Designing a minibinder against a putative pterin-4-alpha-carbinolamine dehydratase

A phenylalanine on a helix, next to a strand whose backbone is open to pairing, marks this site on the putative pterin-4-alpha-carbinolamine dehydratase from Rhodocyclus. The binder was an 86-residue miniprotein. All structures and binding changes described here were predicted by computer, and none was measured at the bench.

Target: MHGAADRLDDATAAALLGQLKGWRIVNGRLRKEVPVADFVAAMQLANAVANIAERETHHPELAIAYARVRIDFCTHDVGGLSRNDFICAARIDRLPFLSGASS

Starting binder: MSEKEAKAILKAARKVAKKHLKPGEPYRIIIILRPDKPFKVYVALGPEDENYFPPSPDDLLSDPNYESEEHNIGKYHVKVIYPKRR

Here is the predicted structure of the unmutated complex.
Amino acid sequence: MHGAADRLDDATAAALLGQLKGWRIVNGRLRKEVPVADFVAAMQLANAVANIAERETHHPELAIAYARVRIDFCTHDVGGLSRNDFICAARIDRLPFLSGASS
Amino acid sequence: MSEKEAKAILKAARKVAKKHLKPGEPYRIIIILRPDKPFKVYVALGPEDENYFPPSPDDLLSDPNYESEEHNIGKYHVKVIYPKRR
């Protein structure tokens, strides 16, 4: 996948956002917040997300609180969002933790 | 990160909160992981607000209103970031 790290314009980012479930663009970051049962579940989700990020060689910031995980992607080198952010988000949406819990 | 390791990180964060925040001040512990540094962990002490979104660790560490304290917990190099008093 070439060009996937290039900065997206707002119109393209908005179109890609429409293909995701429960993600938002907040302050130039692609964000999803996932409620979970407890801290152990939060860590399990965070580890699953980290595994996807490693395979895609594109890493989010993960904010882990007691019963919630917040996933923020951005492409710092380009000062915004890239296709890699959206590719990772789409793969994360396919995790079992998220397929039934996104509402 | 294992459940045991996560619990140890939470315990260290609570000690930092006890040391540096006002007694009884409500706070949340937010563990921030950046997988490009797999053994580096940032922990933000934020307000007790479920909607609170901490800035990135780089932004927090650049903010003169915040301080940090380093801990080694197992294989993790943990930096606990908290607001300055006053």

At the start, the binder's first strand paired with the target's, Ile31 making a backbone hydrogen bond to target Ile64, and Leu33 to target Leu62. The binder's first helix lay against target Phe39, Val40 and Met43, while its loop around Phe53 reached target Arg70. Each step added mutations to the best design so far and was compared with it.

The first step, Ile30→Ala with Pro35→Arg, was predicted to impair binding. Binder Ile30 had packed against target Ala63, whereas alanine only grazed Ile64 and Ala65. In the loop after the binder's strand, Arg35 kept proline's contact with target His59 but not with Pro60. Binder Arg34 also lost its salt bridge to target Glu61, so the strand probably sat less snugly.

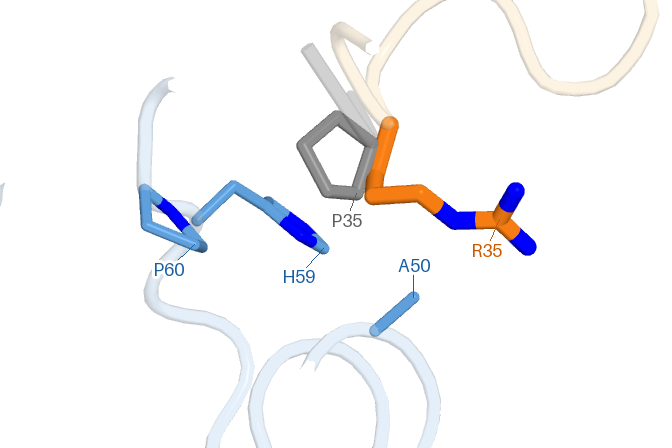
Pro35→Arg near target Ala50, His59 and Pro60, with the old side chain gray, the new one orange and target residues blue. In every panel, a dashed line is a polar contact in that particular model; the discussion ignores those that don't recur across predictions.

Leu33→Lys with Asp49→Asn was also predicted to impair binding, and the binder could not be placed reliably. Its Leu33 had rested against target Ile64, while loop residue Asp49 had no lasting contact. A charge among nonpolar side chains is the likelier cause.

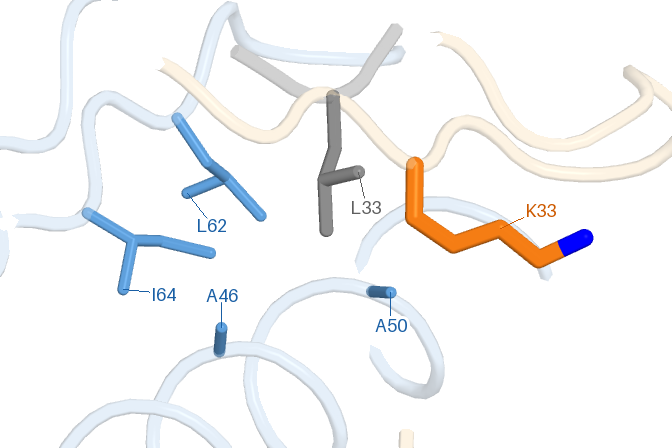
Leu33→Lys, laid onto the earlier pose, with target Ala46, Ala50, Leu62 and Ile64.

Next came Ile30→Leu, Ile31→Phe and Ser56→Lys, which impaired predicted binding and left the pose uncertain. The binder's two isoleucines had packed against target Ala63 and Phe39 respectively, and loop residue Ser56 had only brushed target Arg29. Beta-branched side chains favor strands, so replacing both may have unsettled the pairing.

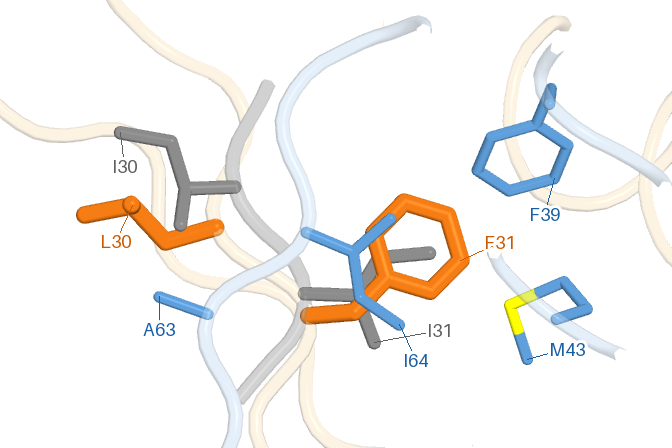
Ile31→Phe and Ile30→Leu with target Phe39, Met43, Ala63 and Ile64.

Met1→Phe, Leu33→Phe and Pro55→Gln together left predicted binding about the same. At the binder's N-terminus, Phe1 kept the contact with target Met43 and added Ile64, and Phe33 preserved leucine's backbone bond and packing. Gln55 in the loop made only glancing contacts. A larger nonpolar residue apparently could fit at position 33 in this setting, but the starting design remained the best so far.

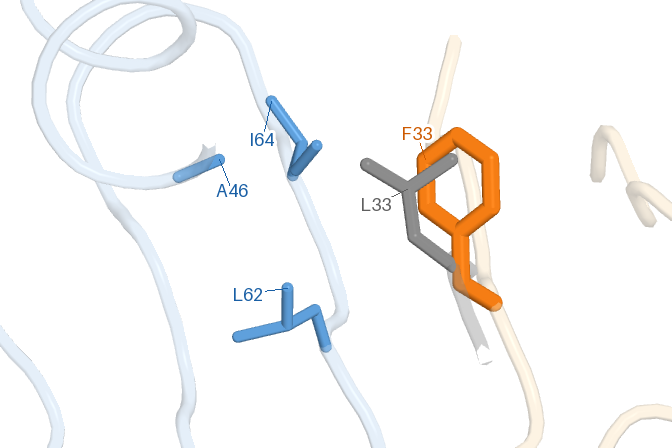
Leu33→Phe with target Ala46, Leu62 and Ile64.

With Met1→Leu and Ile31→Thr, the prediction was for impaired binding, and no dependable pose emerged. Leucine retains much of the nonpolar character that binder Met1 had offered target Met43. Threonine keeps isoleucine's branching but brings a hydroxyl toward target Phe39, making it the more plausible culprit.

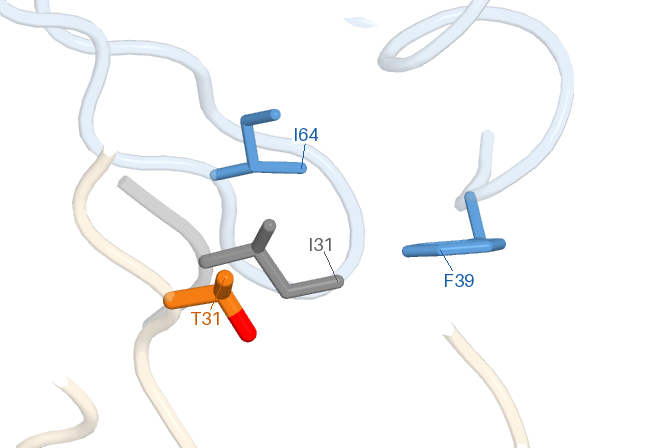
Ile31→Thr with target Phe39 and Ile64.

Pro35→Ser with Ala44→Gly was predicted to impair binding, again without a trustworthy pose. Serine offers less nonpolar surface than proline had presented to target His59 and Pro60. Ala44, in the binder's second strand, had no stable target contact, though glycine there could loosen the fold.

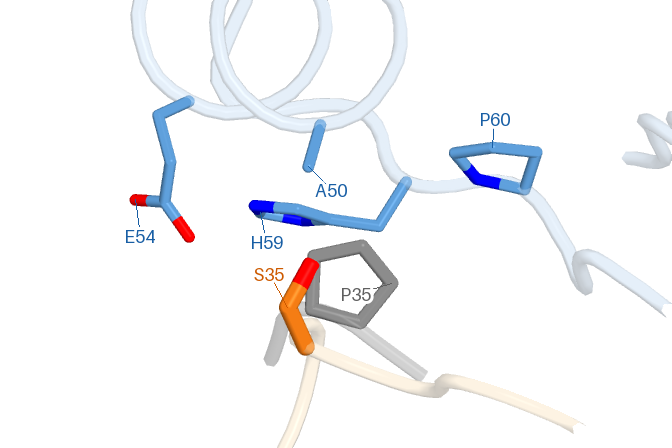
Pro35→Ser with target Ala50, Glu54, His59 and Pro60.

Asp36→Ser with Tyr52→Trp was predicted to improve binding, and this became the best design so far. Binder Asp36 had packed against target His59, and Tyr52 had a backbone hydrogen bond to target Arg70. Neither new loop residue touched the target consistently, so their contacts do not explain the gain.

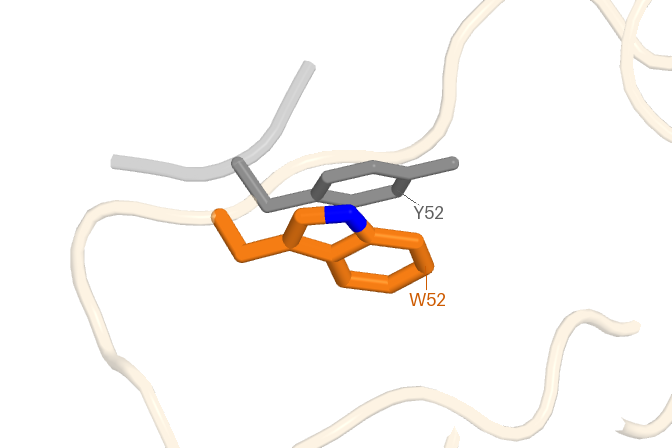
Tyr52→Trp, with no target residue close enough to be drawn.

In the binder's helix, Ala6→Thr and Leu10→Ile impaired predicted binding. Both new residues still packed against target Phe39, but position 6 lost target Met43. Beta-branched residues suit helices less well than alanine and leucine, which may have contributed.

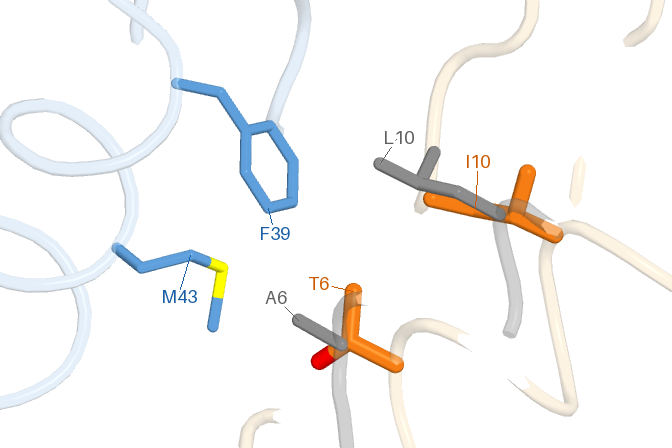
Ala6→Thr and Leu10→Ile with target Phe39 and Met43.

Ile31→Gln with Phe53→Arg was predicted to impair binding severely, leaving no reliable pose. Glutamine put a polar group where binder Ile31 had met target Phe39. Binder Phe53 had by now settled over target Ala63, Ala65, Arg68 and Arg70, where an arginine would give up ring packing and face like charges. Either mutation could have done the damage.

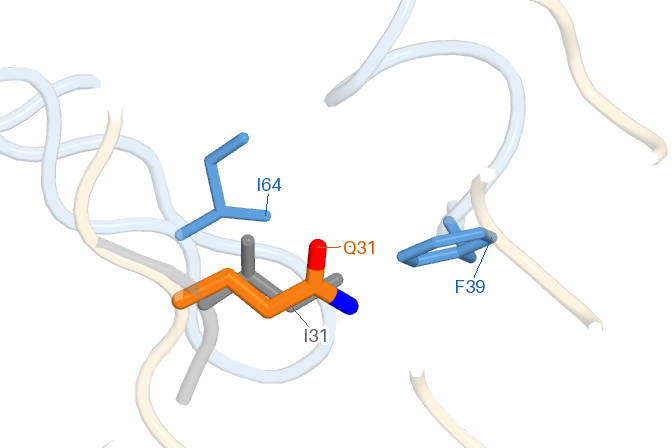
Ile31→Gln with target Phe39 and Ile64.

Leu33→Gln with Arg34→Met also greatly impaired predicted binding, and the binder's position was unresolved. Its Leu33 had packed against target Leu62 and Ile64, a poor environment for an amide. Methionine, being uncharged, could not replace the salt bridge from binder Arg34 to target Glu61.

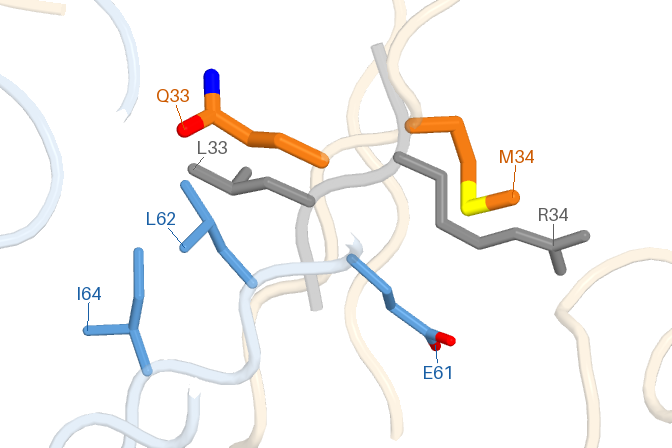
Leu33→Gln and Arg34→Met with target Glu61, Leu62 and Ile64.

Lys7→Arg, Ile30→Val and Ser36→Thr were predicted to improve binding, and all three were carried forward. In the binder's helix, Arg7 packed against target Phe39, which lysine had not steadily reached, and a flat guanidinium group is a good partner for an aromatic ring. Val30 kept target Ala63 but gave up Ala65, while Thr36 made no lasting contact. Binder Phe53 also reached target Glu33. Arg7 is an attractive explanation, though it was not tested alone.

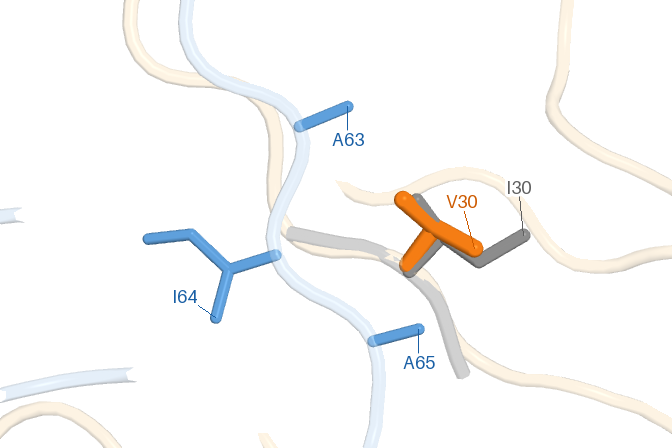
Ile30→Val with target Ala63, Ile64 and Ala65.

The combination of Arg7→Ile, Arg28→Tyr and Leu33→Phe was predicted to impair binding sharply. The binder shifted, with Ile7 losing target Phe39 and Tyr28 losing arginine's faint contacts with the target strand. Phe33 moved onto target Ala50, and the backbone bonds to target Leu62 and Ile64 were both gone. Since Phe33 had been tolerated earlier, its effect probably depended on the mutations around it.

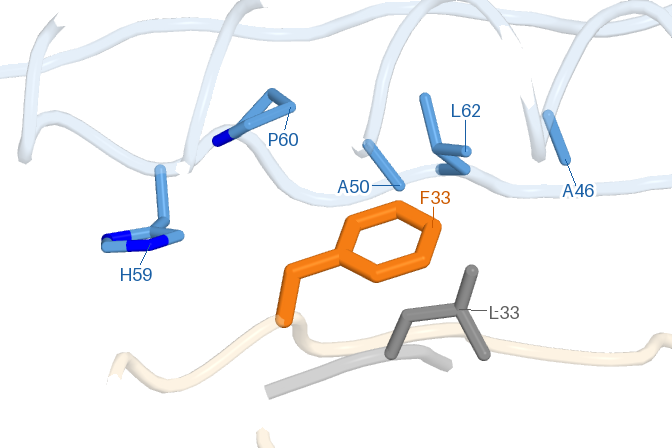
Leu33→Phe, with the old binder laid onto the new pose, near target Ala46, Ala50, His59, Pro60 and Leu62.

Phe53→Tyr with Pro54→Asp greatly impaired predicted binding and also moved the binder. Its Phe53 had spread across target Glu33, Ala63, Ala65, Arg68 and Arg70, but tyrosine kept only Arg70. Asp54 lost the backbone bond that proline had made to that arginine. The added hydroxyl may have fitted poorly, or the loop may have needed proline's rigidity.

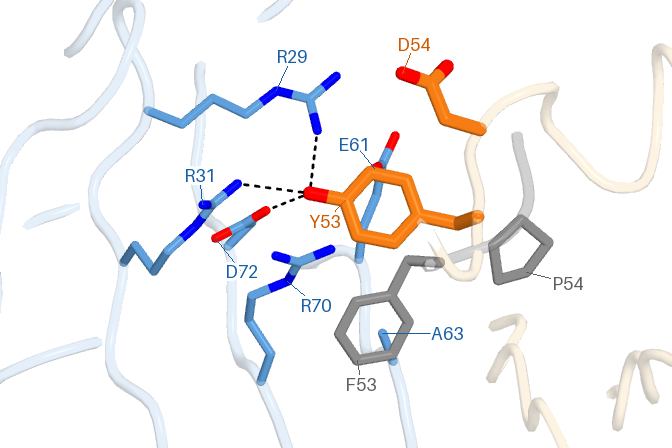
Phe53→Tyr and Pro54→Asp, with the old binder laid onto the new pose, near target Arg31, Glu61, Ala63 and Arg70.

Ile32→Val with Pro35→Tyr was predicted to improve binding and gave a new best design so far. In the binder's strand, Val32 kept target Glu61 and added Ala63. Tyr35 left target His59 to pack against Ala50, Pro60 and Leu62, and formed a backbone hydrogen bond with Pro60. Unlike proline, tyrosine has a backbone NH to donate. Arginine and serine have one too and had appeared in poorer designs, so the ring's packing probably mattered, although Val32 may share the credit.

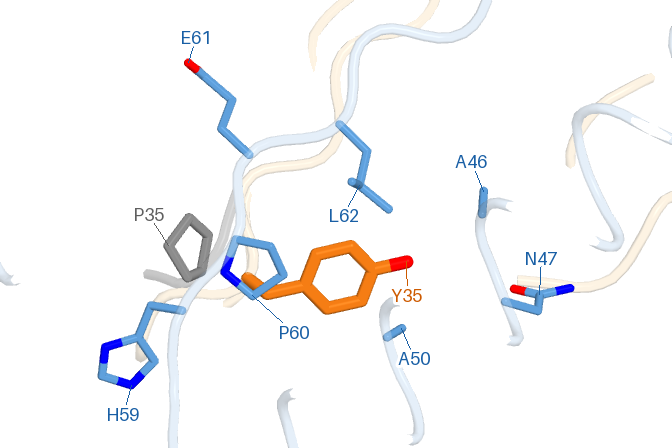
Pro35→Tyr with target Ala50, His59, Pro60 and Leu62.

Lys22→Pro, Thr36→Asp and Glu48→Leu, all in binder loops, were predicted to impair binding. Positions 22 and 48 had no stable target contact before or after, and Asp36 skimmed target His59 just as threonine had. The contacts offer no clear reason for the decline.

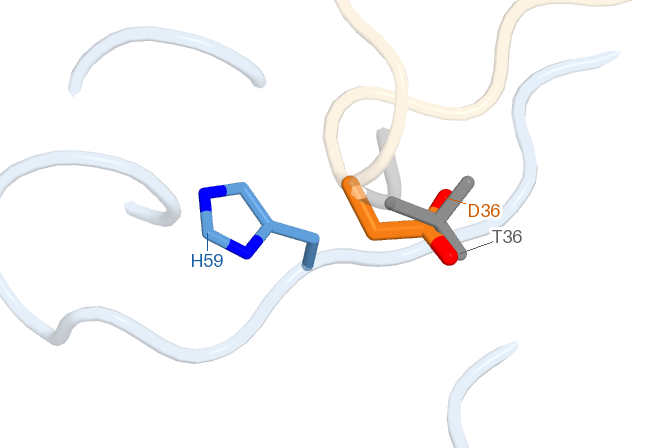
Thr36→Asp with target His59.

Predicted binding was likewise impaired by Arg7→Lys, Glu48→Leu and Pro55→Leu. Binder Leu55 gained a backbone bond to target Arg70, and Leu48 still had no steady contact. However, Lys7 lost target Phe39 and binder Phe53 lost target Glu33, which may have outweighed the new bond.

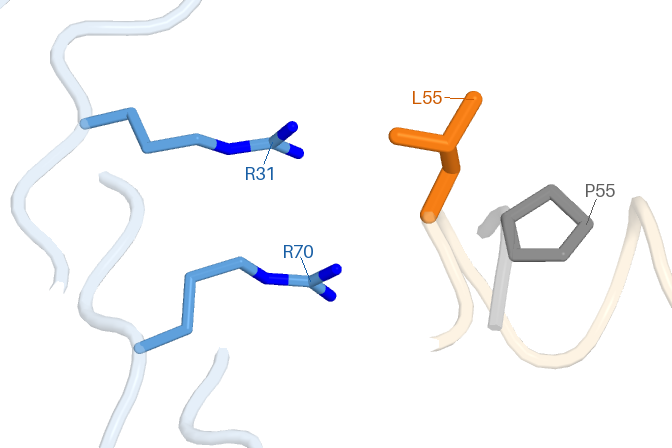
Pro55→Leu with target Arg31 and Arg70.

Arg7→Lys, Thr36→Asp and Lys40→Leu impaired predicted binding by a wide margin. Binder Lys7 again missed target Phe39, and neither Asp36 nor Leu40, in the second strand, held a target contact. Binder Tyr35 lost its packing and backbone bond with target Pro60 and touched His59 instead. Weakening both the helix and loop contacts could explain the size of the drop.

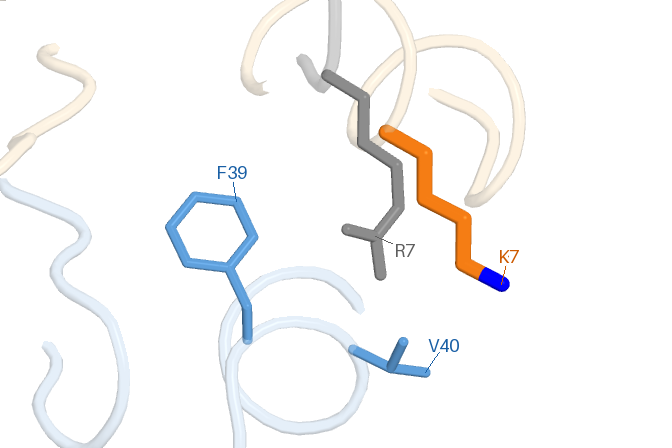
Arg7→Lys with target Phe39 and Val40.

The best design overall carried Lys7→Arg, Ile30→Val, Ile32→Val, Pro35→Tyr, Asp36→Thr and Tyr52→Trp. It was predicted to bind far better than the starting design, with a confidently modelled interface.

Final binder: MSEKEARAILKAARKVAKKHLKPGEPYRIVIVLRYTKPFKVYVALGPEDENWFPPSPDDLLSDPNYESEEHNIGKYHVKVIYPKRR

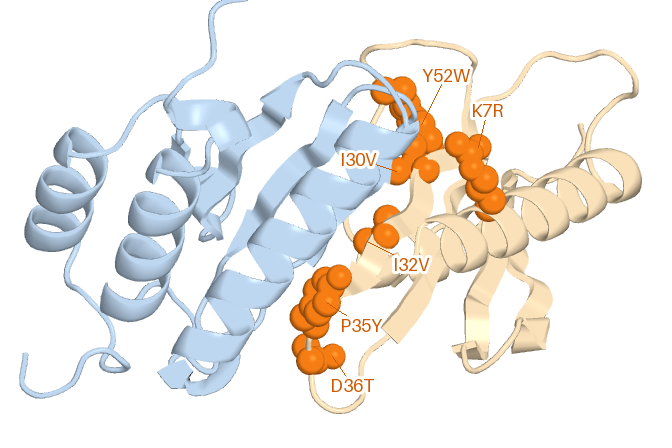
The whole final complex, with the target pale blue, the binder pale orange and the side chains that differ from the start as orange spheres.

For this target, the predictions favor a binder strand paired with target Leu62 and Ile64, with nonpolar Ile31 and Leu33, compact valines at 30 and 32 over target Ala63, and Arg34 opposite target Glu61. Beyond the strand, they favor a tyrosine at binder position 35 against target Ala50, Pro60 and Leu62. Target Phe39 appears best covered by binder Ala6, Arg7 and Leu10, and the patch from target Ala63 to Arg70 by binder Phe53, with Pro54 beside it.

Since every mutation came with others, these preferences remain inferences. The predictions argue against polar side chains at binder positions 31 and 33, beta-branched ones at 6 and 10, and disturbing the Phe53 and Pro54 pair. They also disfavor giving up Arg7 or returning to aspartate at 36, although the contacts leave that last preference unexplained.